# Substitutions in a minibinder against a rubrerythrin diiron-binding protein

The target was a rubrerythrin diiron-binding domain-containing protein from Candidatus Marinimicrobia, possibly a single domain of it.

Target sequence: MNHKDSYSTPELLRIMGGLELRMNQFYTQVAKKFTEPEGIRIFWDSLAQQESVHSTIIYTLSNMYRNNPGMFNEIVEVDYSTMSKIEDFIKTSEEKINNEDFDLNAALQEAFDLETLEVNDIYDRIIESPREPFLAVIDHLIESEDAHLNSLVEAILEYASSDKLIEKAKNLRATFSVHEQV

Starting binder sequence: MDRDDDDDDDYREELRRIAEKLKRAVKRMRSFHDDHRDYFDDSDSFLRAVLNDLDLLEKLMRLLKDFLD

In silico complex, binder last:
């Protein structure tokens, strides 16, 4: 019996880029399904476009690593079960969108669960390895994902109907207490 | 810096294609934001996320330029 508990950095970046692309596809479908009020459709479309940009950036980093193998650690400690759970969750989310009872609150709940998956933990493990030019790019990806979560929290507070989901979003926003605005 | 001469020209062409994809993605995002300005306010976390992504793309384009030149 074998289990995989590490990835090469370019392999991991390629997998992460694919996950961001699938999130783009999910948010695009949600935007087509939930068109009212127009503000929530625009929220979904904006989120979809940002995930597409993130996927392209990650694929770019993976290709640049090939020419600069000393810029990152060769191996990153992430087990297969963690990656498999994320992939299985996204697959389930794609199936749920076709369910008759998948309403706006369910879409917001699913987005909250997608955006709070352990993806940033994976980026944190990649960040432990890289040299300066790529470290700065990965740091900005993490910051962008944090801004993503903040945007989603605001959408939940405005549009969600589940008290449980609203409380979870408020609790997550409280963890941004070091967040500073200028 | 090149270490291998055999397939590096194909790699450079692939990076050029990716750079064009990035430019199109940035243009698309700007157009979307401009088309829907009434739904974005100046302190909105979406505006902050868009500005952060543009900053990130600028850094990445600089790195790509170094590899392509």
């Amino acid at each position: 019996m074998n289990h995989k508990d590490s990835y090469s950095t370019p392999e991991l970046l390629r997998i992460m880029g694919g996950l961001e692309l699938r999130m783009n596809q999910f948010y695009t479908q949600v935007a087509k399904k939930f068109t009212e009020p127009e503000g929530i459709r625009i929220f979904w479309d904006s989120l979809a476009q940002q995930e597409s940009v993130h996927s392209t950036i990650i694929y770019t980093l993976s290709n640049m690593y090939r020419n600069n193998p000393g810029m990152f650690n060769e191996i990153v400690e992430v087990d297969y079960s963690t990656m498999s759970k994320i992939e299985d969750f996204i697959k389930t989310s794609e199936e749920k969108i076709n369910n008759e009872d998948f309403d706006l609150n369910a879409a917001l709940q699913e987005a909250f669960d997608l955006e709070t998956l352990e993806v940033n933990d994976i980026y944190d493990r990649i960040i432990e390895s890289p040299r300066e030019p790529f470290l700065a790019v990965i740091d900005h990806l993490i910051e962008s994902e944090d801004a993503h979560l903040n945007s989603l929290v605001e959408a939940i507070l405005e549009y969600a109907s589940s008290d449980k989901l609203i409380e979870k979003a408020k609790n997550l926003r409280a963890t941004f207490s070091v967040h500073e605005q200028v | 810096m090149d270490r291998d001469d055999d397939d590096d020209d194909d790699y450079r062409e692939e990076l050029r294609r990716i750079a064009e994809k990035l430019k199109r993605a940035v243009k698309r995002m700007r157009s979307f934001h401009d088309d829907h300005r009434d739904y974005f306010d100046d302190s909105d976390s979406f505006l902050r996320a868009v500005l952060n992504d543009l900053d990130l793309l600028e850094k990445l384009m600089r790195l790509l330029k170094d590899f392509l030149d």

All structures and binding effects described here were computed, not measured.

## H36E/L63F

The first candidate changed H36 in the binder's first helix and L63 in its second. The starting design had no reliable pose, so neither residue had identifiable contacts. Relative to that design, predicted binding deteriorated. The candidate's pose was also uncertain, leaving no structural explanation, and the starting design remained the running best.

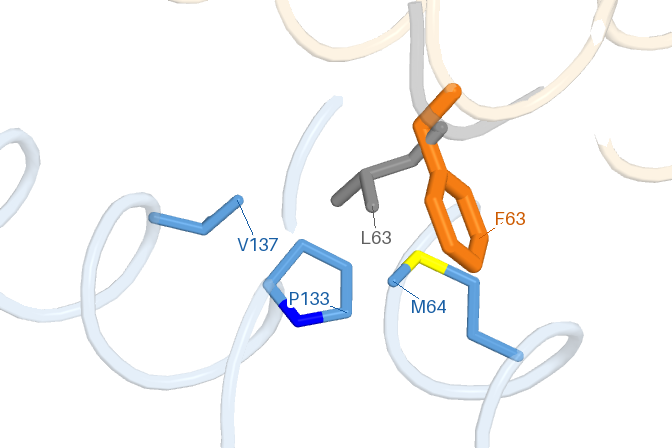
L63F near target M64, P133 and V137, with the old side chain in gray, the new one in orange and target residues in blue. Each close-up shows one of several predicted models, with close polar atoms joined by dashes; the discussion ignores those that don't recur across predictions.

## F32V/L56I

These substitutions placed β-branched side chains at F32 in the first helix and L56 in the second, whose contacts were likewise unknown. Predicted engagement with the target weakened. The binder still could not be placed with confidence, so neither change could be singled out, and both were discarded.

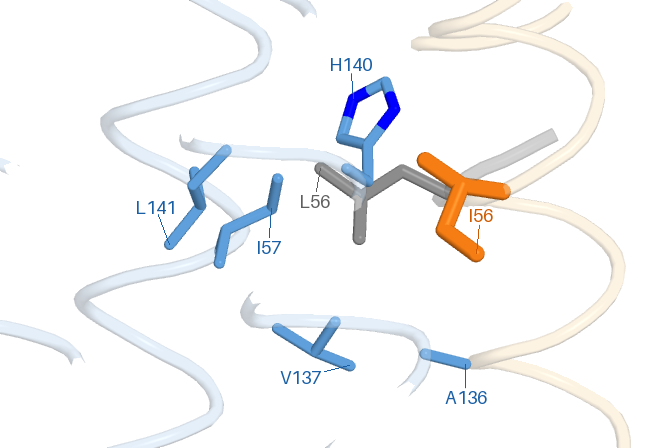
L56I with target I57, A136, V137, H140 and L141.

## R28Q/F40V

R28 and F40 both lay in the first helix, again without known partners. With this pair, the binder was predicted to bind far better, and the candidate became the running best. A credible pose emerged in which Q28 formed a backbone hydrogen bond with target Q49, while V40 made no consistent contact. Removing a positive charge or a bulky ring may have let the helix settle against the target, but the two effects could not be separated.

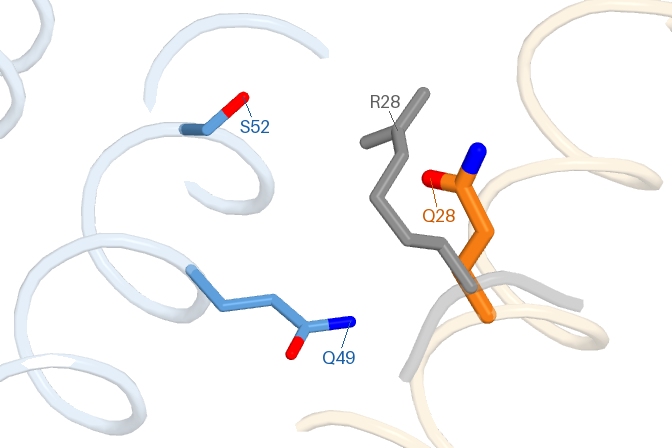
R28Q beside target Q49 and S52.

## Y39F

Y39, late in the first helix, rested against target E38, G39 and I42. According to the model, removing its hydroxyl diminished binding. F39 retained G39 and I42 but lost E38, and binder R48 left target A147. The hydroxyl probably suited the neighboring glutamate better than a bare ring did, and tyrosine was retained.

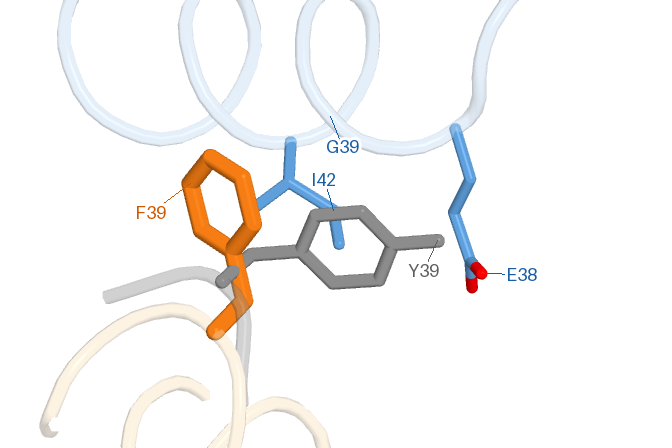
Y39F with target E38, G39 and I42.

## D53V

In the second helix, D53 lay against target Q50 and V53 and hydrogen-bonded to target H54 and S144. Compared with the running best, predicted binding deteriorated sharply. No dependable pose remained, and the substitution was rejected. Valine cannot form those side-chain hydrogen bonds, which may have helped to position this version of the binder.

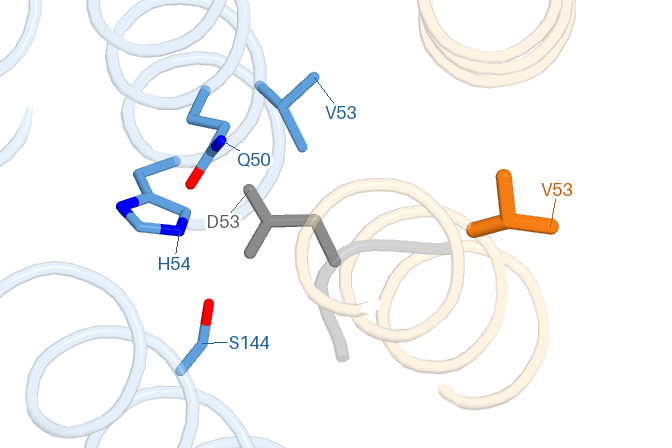
D53V, overlaid on the earlier design's pose, with target Q50, V53, H54 and S144.

## S43R

S43, in the loop between the binder's helices, only grazed target E154. The arginine variant's engagement with the target was predicted to fade. R43 brushed target E158 without forming a salt bridge, and binder R48 lost its contact with target A147. The long side chain apparently gained too little from the nearby acids to offset a disturbance around the loop, so serine stayed.

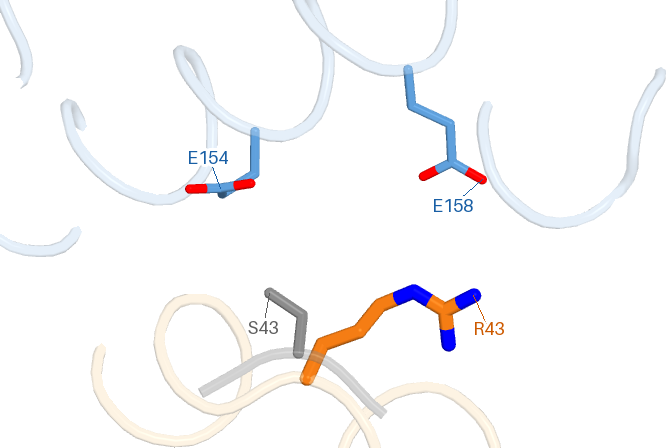
S43R near target E154 and E158.

## L57Y

L57 in the second helix made hydrophobic contact with target V53 and I57. With tyrosine there, the binder ended up with far worse predicted binding. Its pose became unreliable, and the change was dropped. A large, rigid ring bearing a hydroxyl was plausibly a poor fit for this aliphatic patch.

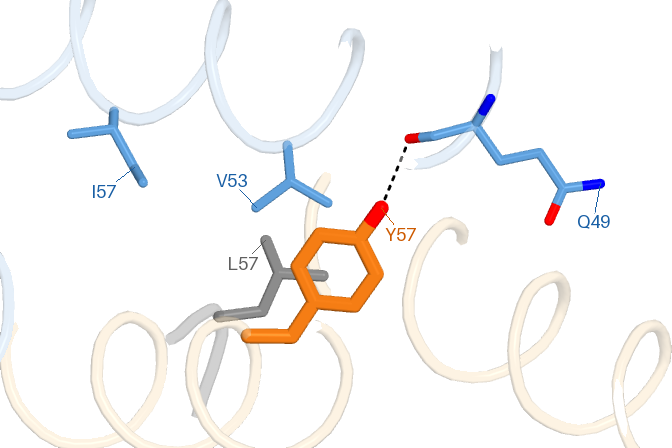
L57Y with target Q49, V53 and I57.

## L63F

This candidate revisited L63F alone, now that the leucine could be seen against target P133 and F134. The model indicated a large loss of binding. F63 touched only P133, while binder F67 lost target M64 and binder R48 lost target A147. The ring seemed to fit the site poorly enough to shift the second helix, and it was not adopted.

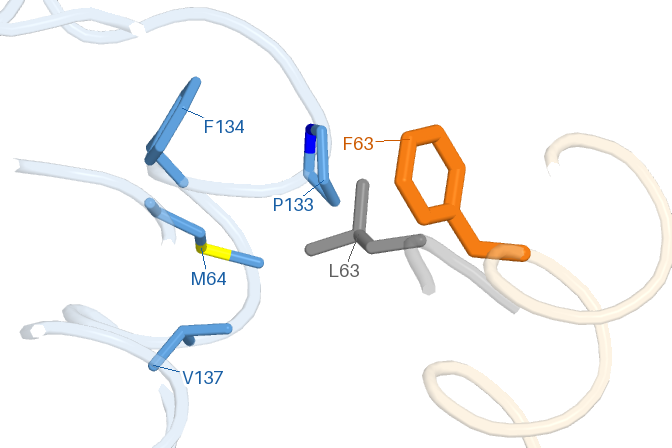
L63F among target M64, P133, F134 and V137.

## L60A

L60, also in the second helix, sat against target I57 and T60. Relative to the running best, predicted binding improved, and L60A was carried forward. A60 only skimmed target I57, and binder L56 lost its contact with target V137, so added contacts did not account for the gain. One possibility was that leucine had crowded the interface and alanine allowed a more comfortable fit.

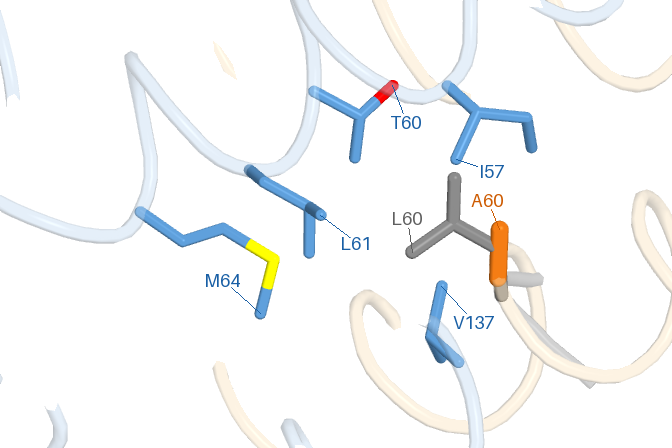
L60A with target I57, T60, L61, M64 and V137.

## L63I

In the new running best, L63 contacted target M64, P133 and F134. Exchanging it for isoleucine greatly weakened predicted engagement, and leucine was kept. I63 nevertheless held these partners and added target V137. Elsewhere, binder Y11 gained a hydrogen bond to target N67, while binder F32 lost target Q49. The contacts did not readily explain so large a decline, but together with L63F the result suggested that the position depended on leucine's shape.

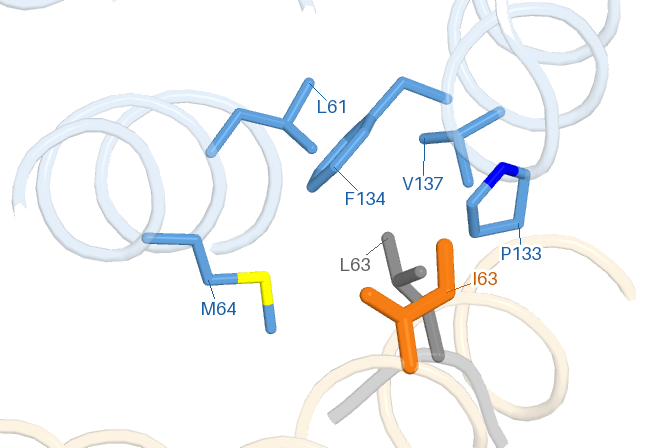
L63I among target L61, M64, P133, F134 and V137.

## Y11F/F46A

Y11 in the first helix hydrogen-bonded to the backbone of target N63 and lay against target R66 and N67. F46 in the second helix covered target I42, F43 and S46. With both substituted, the binder was predicted to bind far worse, and the pair was rejected.

F11 touched N63 and N67 without the hydrogen bond, and A46 reached only F43. Other contacts shifted: binder H36 gained a hydrogen bond to target R41, for example, while binder K21 lost target T56 and binder Y39 lost target G39. Either the missing hydroxyl or the reduced hydrophobic coverage could have been responsible.

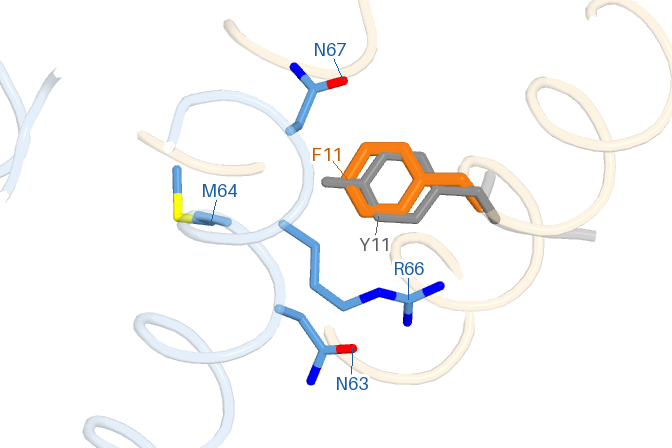
Y11F with target N63, M64, R66 and N67.

## Q28Y/S43H

Q28 in the first helix now made only marginal contact with target Q49, and S43 in the loop had no stable partner. In the model, this pair diminished binding severely, and it was discarded. Y28 lay against Q49, H43 hydrogen-bonded to target E158, and binder S45 gained a backbone hydrogen bond with target E154. However, binder M29, F32 and Y39 lost target Q50, Q49 and E38, respectively. The new contacts may have come at the cost of the first helix's seating, although neither substitution was tested alone.

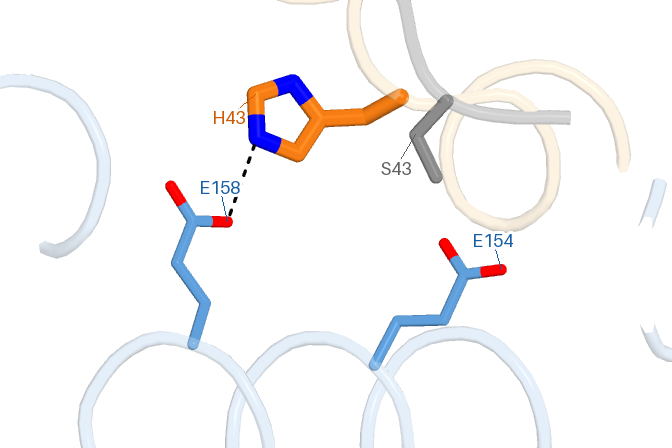
S43H near target E154 and E158.

## S45H/F67W

These residues lay at opposite ends of the second helix, S45 against target N150 and S151, and F67 against target M64 and N68. Predicted binding fell far below that of the running best, which stood. No trustworthy pose was obtained. Both replacements were larger, so crowding at either end was a plausible cause.

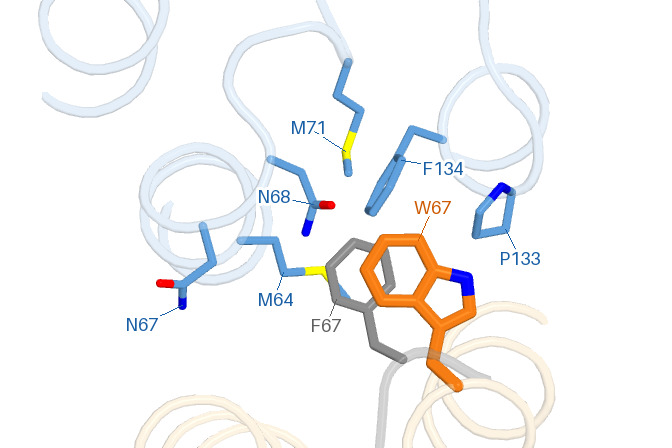
F67W with target M64, N67, N68, M71, P133 and F134.

## L22K

L22, midway along the first helix, leaned on target T56. The lysine variant's predicted engagement faded drastically. It had no well-defined pose and was set aside. A charge at this hydrophobic position probably disrupted either the interface or the packing between the binder's own helices.

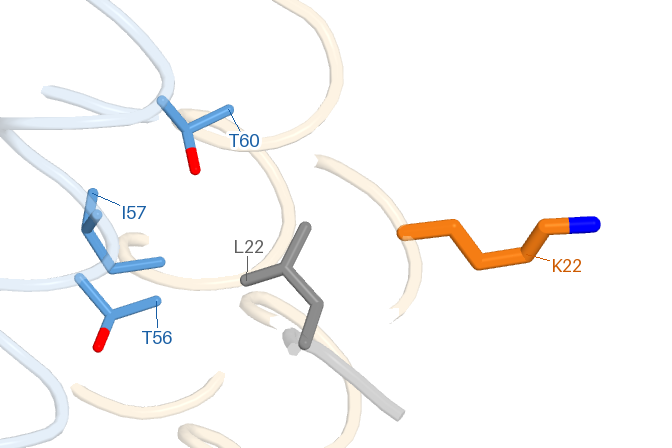
L22K, overlaid on the earlier design's pose, with target T56, I57 and T60.

## D53V with A60 present

D53V was tried again, this time in a binder carrying L60A. As before, the aspartate touched target Q50 and V53 and hydrogen-bonded to target H54 and S144. The binder ended up with better predicted binding, and this candidate became the running best.

The valine kept the Q50 and V53 contacts without the hydrogen bonds. Binder E14, N52 and L63 gained packing against target Y59, A147 and V137, respectively. Binder Y11 and N52 lost their backbone hydrogen bonds with target N63 and H140, and binder M29 left target Q50. Because L60A was the only difference between the two attempts, the smaller residue may have permitted a fit in which hydrophobic contact at position 53 outweighed the polar bonds.

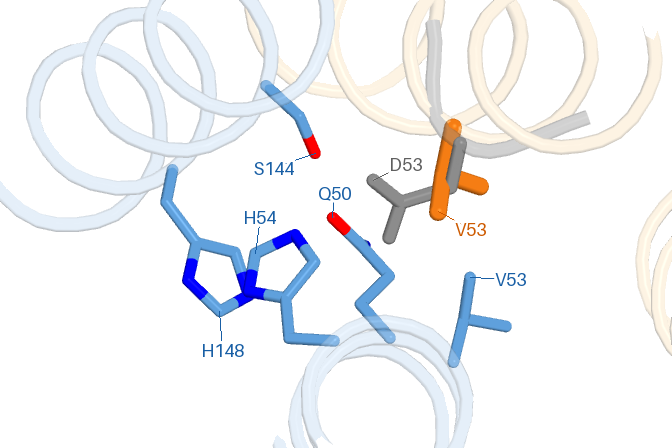
D53V with target Q50, V53, H54, S144 and H148.

## Y39F with V53 and A60 present

Y39 still lay against target E38, G39 and I42, and now also hydrogen-bonded to E38. According to the model, phenylalanine diminished binding greatly, and it was again rejected. The binder no longer had a reliable pose. This agreed with the earlier Y39F candidate and suggested that the hydroxyl helped to secure this end of the interface.

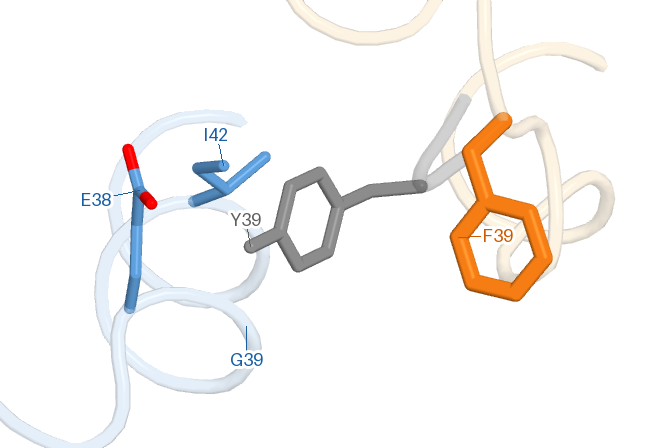
Y39F, overlaid on the earlier design's pose, with target E38, G39 and I42.

## I18N

I18 in the first helix contacted target Y59, T60 and N63. With asparagine there, predicted binding persisted essentially unchanged, and the running best was retained. N18 kept T60 and hydrogen-bonded to N63. Binder E14 exchanged its contacts with target Y59 for a hydrogen bond to N63 and a salt bridge with target R66. Binder A60 also settled against target I57, while binder K21 left target T56. On this fairly polar surface, the gains and losses appeared to balance.

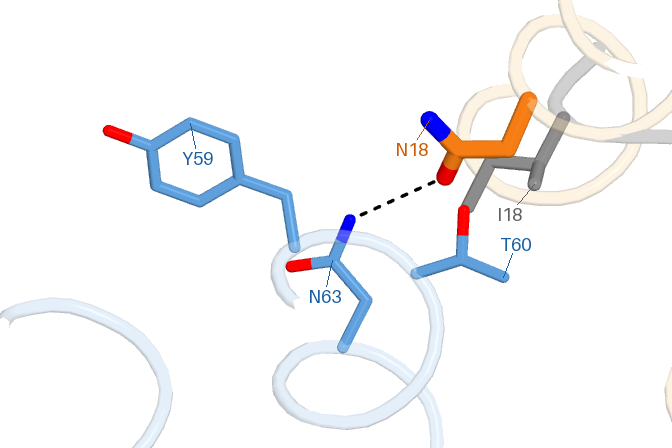
I18N with target Y59, T60 and N63.

## S45G

S45, at the start of the second helix, still rested on target N150 and S151. The glycine variant's predicted engagement remained about steady, so it did not replace the running best. G45 formed a backbone hydrogen bond with target E154 instead, and binder K59 gained contact with target A136. The serine side chain thus seemed dispensable.

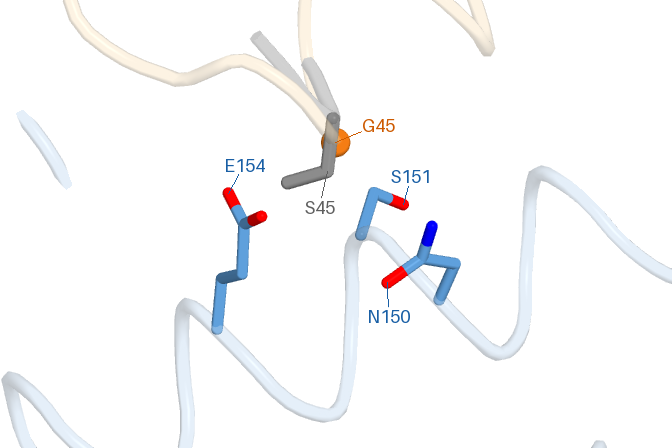
S45G near target N150, S151 and E154.

## What the predictions favor

The best design overall carried R28Q/F40V/D53V/L60A. It had a confident modelled interface and was predicted to bind far better than the starting design.

Final binder sequence: MDRDDDDDDDYREELRRIAEKLKRAVKQMRSFHDDHRDYVDDSDSFLRAVLNVLDLLEKAMRLLKDFLD

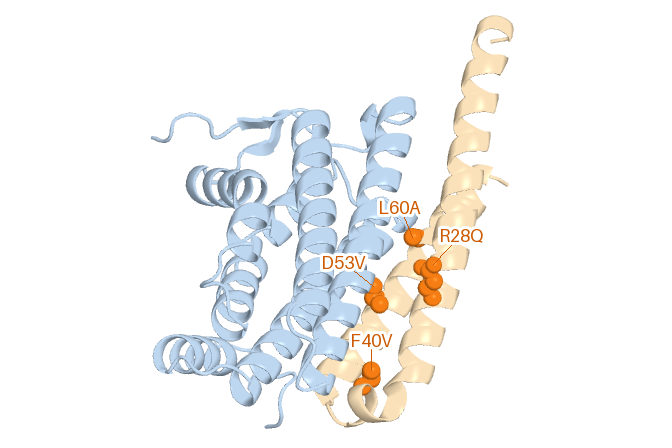
The final complex, with the target in pale blue, the binder in pale orange and side chains differing from the start as orange spheres.

The predictions favored two helices laid along the target's helical face, with aromatic residues at both ends. At one end, binder F32, Y39 and F46 gathered around target I42, and position 39 needed the tyrosine hydroxyl beside target E38. At the other, binder Y11 and F67 met target M64 and N68, while position 63 preferred leucine against target M64, P133, F134 and V137.

Between them, the target favored aliphatic side chains of moderate size: binder L22 on target T56, binder L56 on target I57, H140 and L141, and binder L57 on target V53. Alanine was preferred to leucine at position 60, and valine surpassed aspartate at position 53 only once that alanine was present. Q28 and V40 were supported only as a pair. Position 18 tolerated asparagine and position 45 glycine.

The predictions argued against lysine at 22, phenylalanine at 39, arginine at 43, tyrosine at 57, and phenylalanine or isoleucine at 63. No candidate that enlarged a side chain improved predicted binding, even when it made new contacts, which suggested that this target rewarded close fit more than added bulk.